The target was an N-acetyltransferase from a Thermoprotei archaeon, possibly a single domain of a larger protein. Its site centered on the stretch from Leu22 to Tyr30, where strand residues flank a short loop at Pro27 and Gly28. Around this lay residues from Glu9 to Leu18, together with Phe53 and Arg56. All structures and outcomes described here came from computation, and none was measured in an experiment.

Target sequence: MFNNGIIMEYEVLHRPHLKKFLIRLAPGKYAYLGYDIKEGKLYIESTYTPPEFRGRGIARRLVLEAIKYAEENNLKIVSICSYAVRFFEKNPEYKRILAE

Starting binder, a nanobody of 122 residues: QVQLQESGGGLVQAGGSLRLSCAASGNTSNINQAGWYRQAPGKEREFVASIDTGGNTVYADSVKGRFTISRDNAKNTVYLQMNSLKPEDTAVYYCAVEDEVDYDDLTEDLYWGQGTQVTVSS

Folding the sequences together gives this model.
Amino acid sequence: MFNNGIIMEYEVLHRPHLKKFLIRLAPGKYAYLGYDIKEGKLYIESTYTPPEFRGRGIARRLVLEAIKYAEENNLKIVSICSYAVRFFEKNPEYKRILAE
Amino acid sequence: QVQLQESGGGLVQAGGSLRLSCAASGNTSNINQAGWYRQAPGKEREFVASIDTGGNTVYADSVKGRFTISRDNAKNTVYLQMNSLKPEDTAVYYCAVEDEVDYDDLTEDLYWGQGTQVTVSS
């Protein structure tokens, strides 16, 4: 698994009422993936990683968590944000979860 | 409320070591993460290291391999061991902790110490 190892050990928090998956990186520093669920589809609408934490595989970790959640809940994914669109282009093995 | 007191700063020659301490007092039972930031004159505050309740750590690339963050839950204290210090490590170092106020809301209380000066001479 590519990453710094340390990032993969941080817990991904799921806050459904905020429609976000989050990782606490440091006091006052969060990464997140924002989504919406409509008609059996999970729309990945945004991703954010604080600038000083970029390049560590954090956004990838968040997208993978959203995929896991979609699989567990029989949802298809619609990638809206630019990172998610590029993630599925670069990782075609995950395209089976995409809605069209 | 959480109060933070840093100590351990000072003047050291390049290549030397310092150990910073951050003692927490007050309502410490809800602290979910602690960390160190630093600020050099005329620069913005930057992240140095963090540690969560599970012992997971993150380091800025500039300090990885030289600095080690740790915690002692019995003393409510967070440490930063700084080895192989360089002049560019010169800054005021701030301890920070984040308190979880509500599971259903991302509103957390963020607490800062007063800072401790670290000066690394060449």

Residues are numbered sequentially along each chain, without an antibody numbering scheme. The nanobody engaged the site through its three binding loops (CDR1, CDR2 and CDR3) and part of its framework. Each variant was made from the best design so far and compared with it.

The first variant changed glycine 35 to isoleucine and glutamate 100 to tyrosine, and was predicted to bind worse. Gly35 in CDR1 had only grazed the target's Pro27, and Glu100 in CDR3 its Arg24. No reliable bound structure emerged for the variant. Added bulk or lost charge could have been responsible, but the effects could not be separated, and neither substitution was kept.

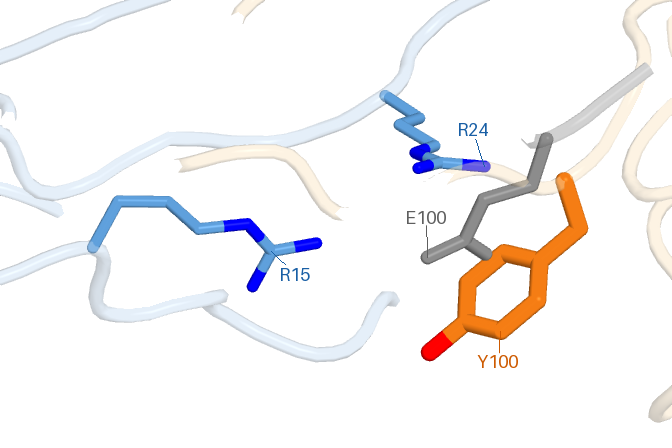
Glutamate 100 to tyrosine near the target's Arg15 and Arg24, with the old side chain in gray, the new in orange and target residues in blue. These views use one predicted model apiece and draw its polar contacts as dashes; only those that persist from model to model count as bonds in the text.

With serine 50 changed to arginine, predicted affinity went down. This CDR2 serine had hydrogen-bonded to the backbone of the target's Leu25 and rested against Ala26. The variant could not be placed with confidence, perhaps because a long, charged side chain did not fit where a small hydroxyl group had. Serine stayed.

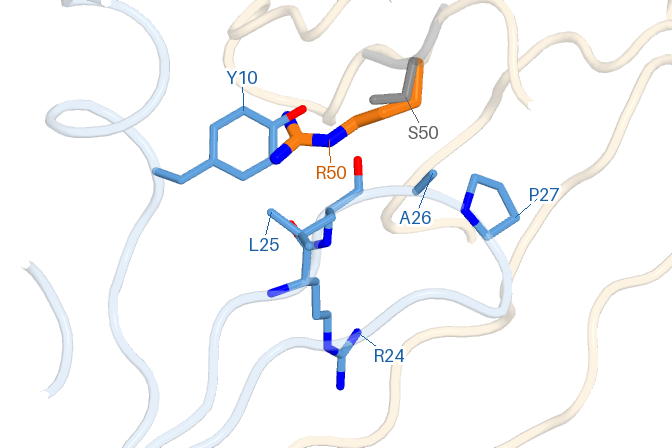
Serine 50 to arginine beside the target's Leu25, Ala26 and Pro27.

The glutamate 98 to leucine variant was dropped, as its modelled binding was weaker. In CDR3, Glu98 had packed against the target's Pro27 and Tyr30 and hydrogen-bonded to Tyr30 and the Gly28 backbone. A leucine side chain can form neither bond, which may explain why no convincing complex was found.

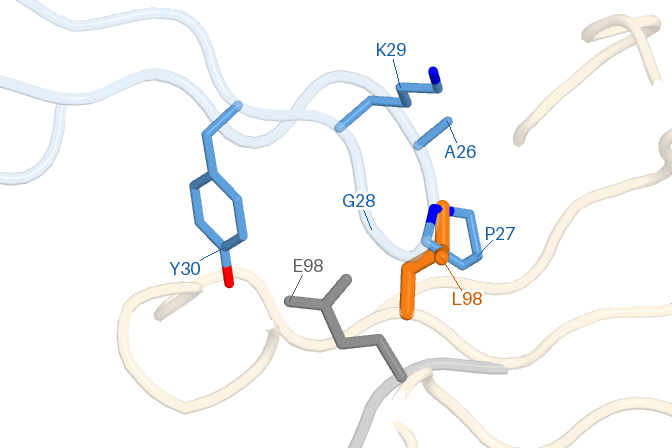
Glutamate 98 to leucine near the target's Pro27, Gly28 and Tyr30.

When glycine 35 was changed to asparagine, binding was expected to be poorer. The binding position again became uncertain, and glycine was retained. Both replacements tried here put a side chain close to the target's Pro27 where there had been none, suggesting that space was limited.

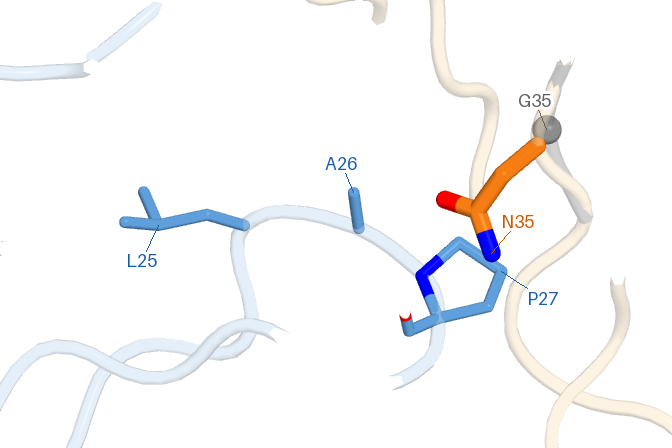
Glycine 35 to asparagine near the target's Ala26 and Pro27.

The glutamine 33 to isoleucine variant was predicted to bind far better. Gln33 in CDR1 had lain against the target's Arg24, Ala26 and Pro27, with a hydrogen bond to the Arg24 backbone. Isoleucine gave up that bond, kept the packing and reached Leu25 as well. Covering this largely nonpolar surface was apparently worth more than the hydrogen bond, and the variant became the best design so far.

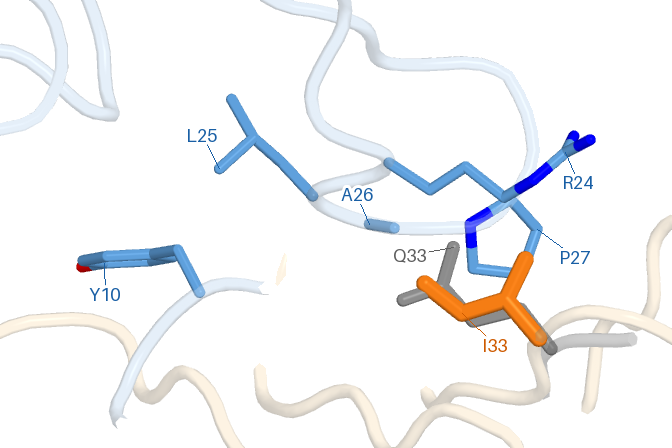
Glutamine 33 to isoleucine with the target's Arg24, Leu25, Ala26 and Pro27.

On changing the new isoleucine 33 to aspartate, predicted affinity fell sharply. Packing along the target's Arg24 to Pro27 gave way to an uncertain complex. Although an arginine was nearby, burying a carboxylate against this surface was probably costly, since it would have to shed its water. Isoleucine remained.

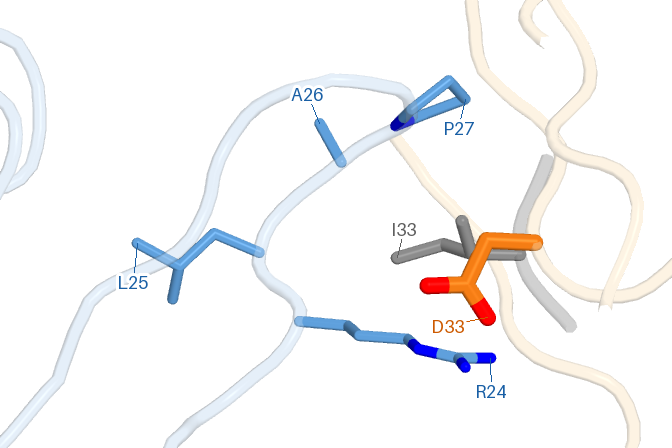
Isoleucine 33 to aspartate beside the target's Arg24 to Pro27.

The aspartate 104 to leucine variant brought essentially no predicted gain or loss. Asp104 in CDR3 had just brushed the target's His17, whereas leucine packed against it and formed a hydrogen bond through its own backbone. The added contacts gave no evident advantage, and the substitution was not adopted.

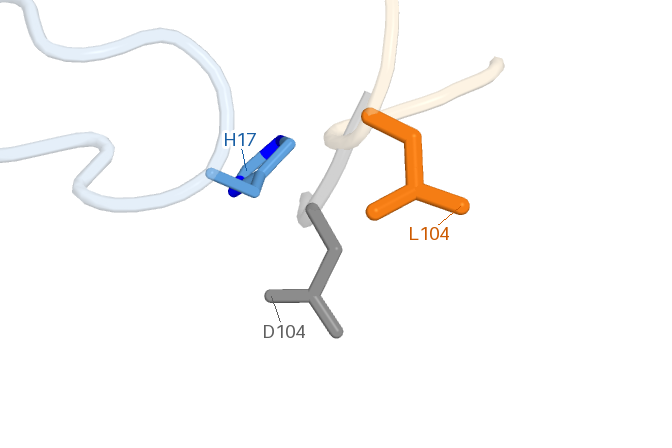
Aspartate 104 to leucine next to the target's His17.

When asparagine 32 was changed to threonine and asparagine 56 to isoleucine, computed binding improved. In CDR1, Thr32 packed against the target's Arg24 just as asparagine had. In CDR2, Ile56 exchanged packing against the target's Glu9 for glancing contacts from Met8 to Glu11. These contacts did not explain the gain, and neither substitution could be credited alone. Both were carried forward.

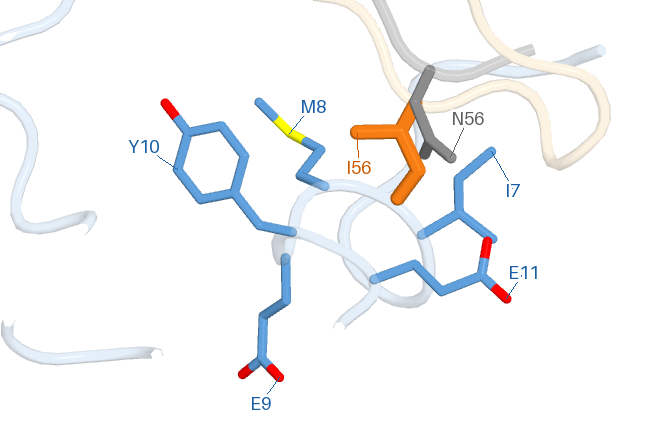
Asparagine 56 to isoleucine alongside the target's Met8, Glu9, Tyr10 and Glu11.

The glutamate 98 to valine variant was predicted to bind much worse. At this stage the binder's Glu98 packed against the target's Pro27 and Tyr30 and hydrogen-bonded to Tyr30. Valine kept only the Pro27 contact, and the nanobody shifted on the target. As with leucine, a nonpolar side chain seemed unable to replace the polar one, so it was set aside.

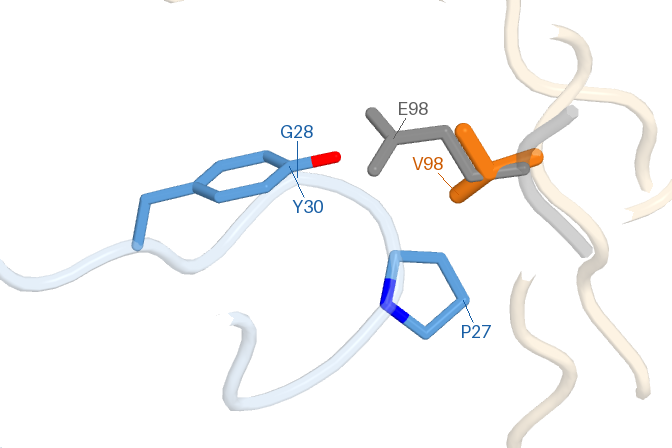
Glutamate 98 to valine near the target's Pro27, Gly28 and Tyr30.

With glutamate 98 changed to aspartate, predicted affinity went up. The shorter side chain lost contact with the target's Tyr30 but stayed against Pro27 and hydrogen-bonded to the Gly28 backbone. Elsewhere, the binder's Thr32 gained a hydrogen bond to the target's Arg24. Taken with leucine and valine, this suggested that the position needed a hydrogen-bond acceptor and that a shorter reach suited the loop. Aspartate was adopted.

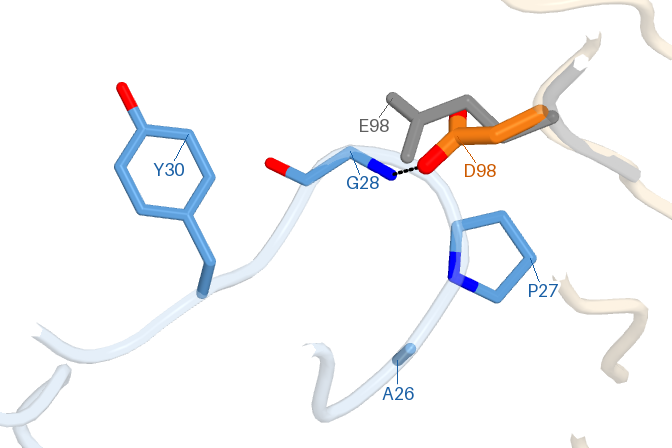
Glutamate 98 to aspartate with the target's Pro27, Gly28 and Tyr30.

The leucine 106 to phenylalanine variant was kept, as its modelled binding was stronger. Leu106 in CDR3 had by then been packing only against the target's Leu22, while the ring also reached Leu13, Arg15, Arg24 and Tyr30. The binder's Asp98 gained a hydrogen bond to that tyrosine too. A broad aromatic face probably suited this patch because it could cover both hydrophobic residues and the long arginine side chains.

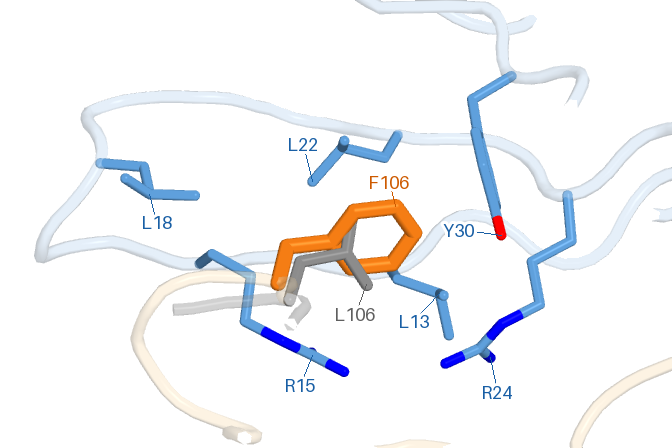
Leucine 106 to phenylalanine among the target's Leu13, Arg15, Leu22, Arg24 and Tyr30.

When phenylalanine 106 was then changed to glutamine, binding was expected to be far poorer. Glutamine lost all the ring's packing and merely skimmed the target's Lys20, and the binder's Tyr103 lost its backbone hydrogen bond to the target's Arg15. The ring, which was retained, may therefore have also helped hold the neighboring part of CDR3 in place.

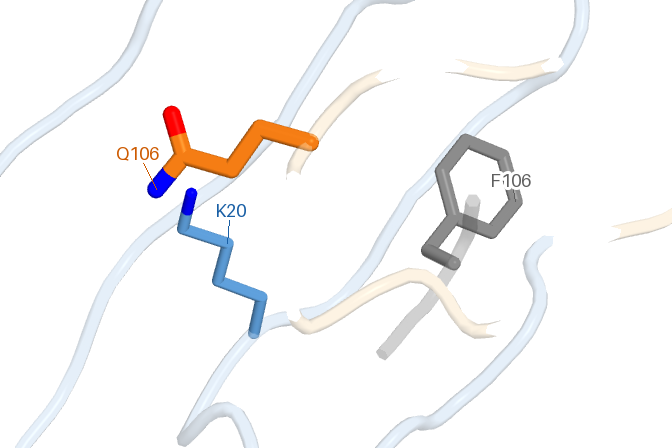
Phenylalanine 106 to glutamine near the target's Lys20.

The variant changing aspartate 52 to tyrosine and isoleucine 56 to lysine, both in CDR2, was predicted to bind worse. Asp52 had sat near the like charge of the target's Glu11, whereas tyrosine packed against Arg24 and hydrogen-bonded to its backbone. The binder's Leu110 also gained contact with the target's Gly28. However, Ile56 had come to rest against the target's Tyr10, and lysine only brushed Met8 and Glu9. That loss may have outweighed the gains, but neither substitution was tested alone, and both were discarded.

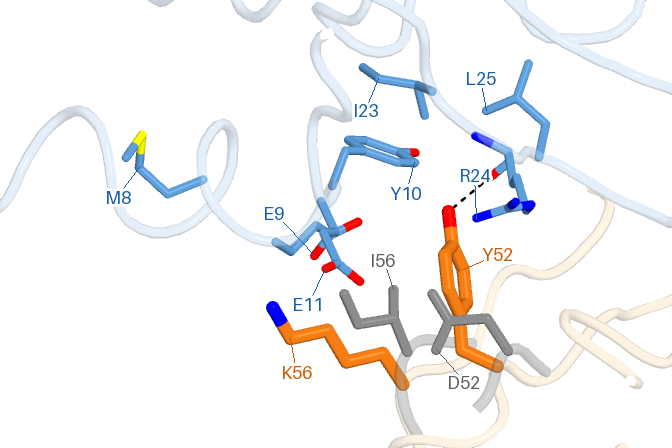
Aspartate 52 to tyrosine and isoleucine 56 to lysine near the target's Glu9, Tyr10, Glu11 and Arg24.

With alanine 96 changed to isoleucine, predicted affinity dropped steeply. This CDR3 alanine had packed against the target's Pro27, and the variant had no dependable bound structure. A methyl group may already have filled the available space, so alanine stayed.

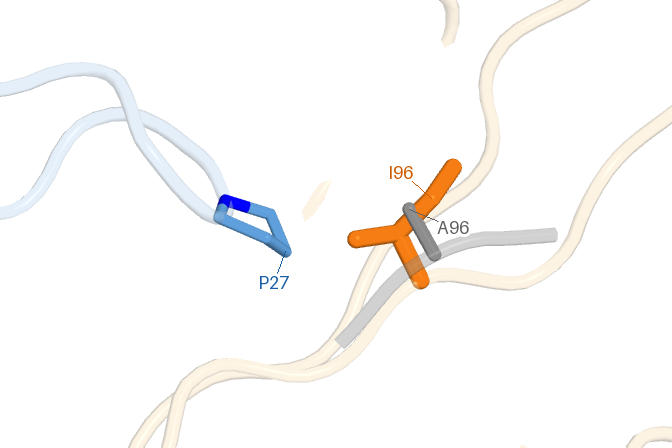
Alanine 96 to isoleucine beside the target's Pro27.

The variant changing serine 50 to isoleucine and glutamate 108 to tryptophan was dropped, with much weaker modelled binding. It removed the hydroxyl that bonded to the target's Leu25 backbone and the CDR3 carboxylate that formed a salt bridge with Arg24 and a hydrogen bond with Tyr30. No credible complex was obtained. Either loss, or the added bulk, could have been the cause.

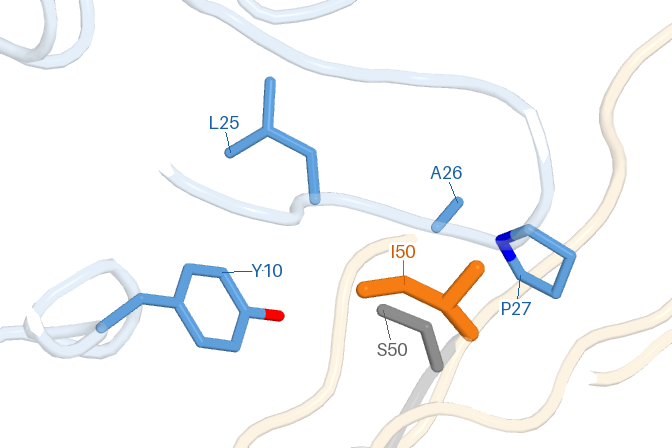
Serine 50 to isoleucine near the target's Leu25, Ala26 and Pro27.

When aspartate 104 was changed to tyrosine, binding was expected to be comparable. Tyrosine packed against the target's His17 in place of light contacts with Arg15, His17 and Leu18, while the binder's Glu100 lost a salt bridge to Arg15. Since leucine had also made little difference, this position appeared tolerant, and aspartate was left in place.

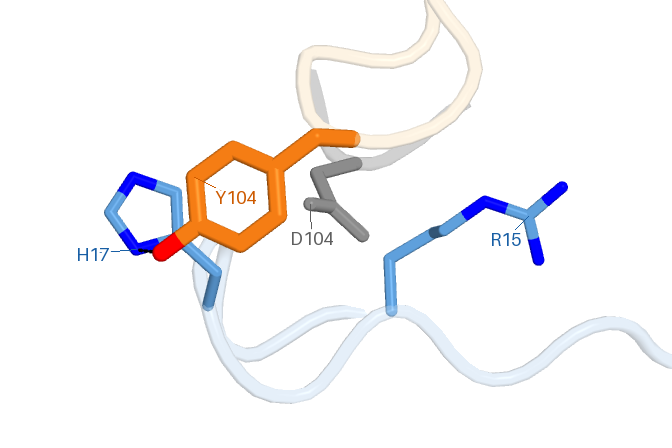
Aspartate 104 to tyrosine near the target's Arg15 and His17.

The best design overall carried Thr32, Ile33, Ile56, Asp98 and Phe106. It was predicted to bind far better than the starting nanobody, with a confidently modelled interface.

Final sequence: QVQLQESGGGLVQAGGSLRLSCAASGNTSNITIAGWYRQAPGKEREFVASIDTGGITVYADSVKGRFTISRDNAKNTVYLQMNSLKPEDTAVYYCAVDDEVDYDDFTEDLYWGQGTQVTVSS

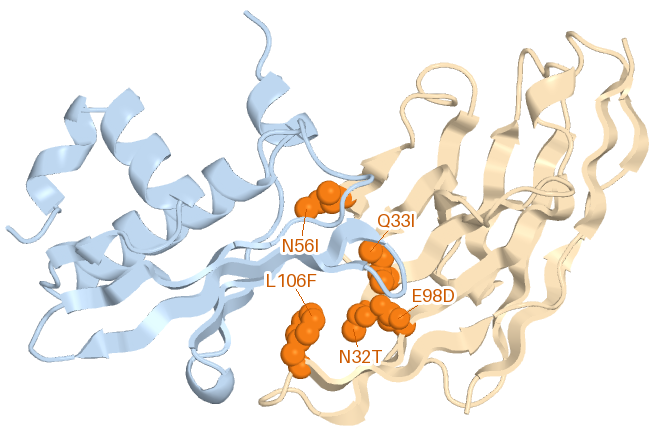
The final complex, with the target in pale blue, the binder in pale orange and the side chains that differ from the start as orange spheres.

For this target, the predictions favored two hydrophobic anchors on the binder: isoleucine at position 33, along the target's Arg24 to Pro27, and an aromatic ring at 106, over its Leu13, Leu22, Tyr30 and neighboring arginines. Between them they favored a short acidic side chain at 98, bonding to the target's Gly28 and Tyr30. Threonine at 32 and isoleucine at 56 were favored as a pair. The binder's Glu100 and Glu108 met the target's Arg15 and Arg24 with salt bridges, and its framework reached Pro27, Phe53 and Arg56, although these contacts were not tested individually.

The predictions disfavored aspartate at binder position 33, glutamine at 106 and nonpolar side chains at 98, while extra packing at 104 offered nothing. Above all, they favored keeping the binder's Gly35, Ser50 and Ala96 small, apparently to leave room for the target's Leu25, Ala26 and Pro27.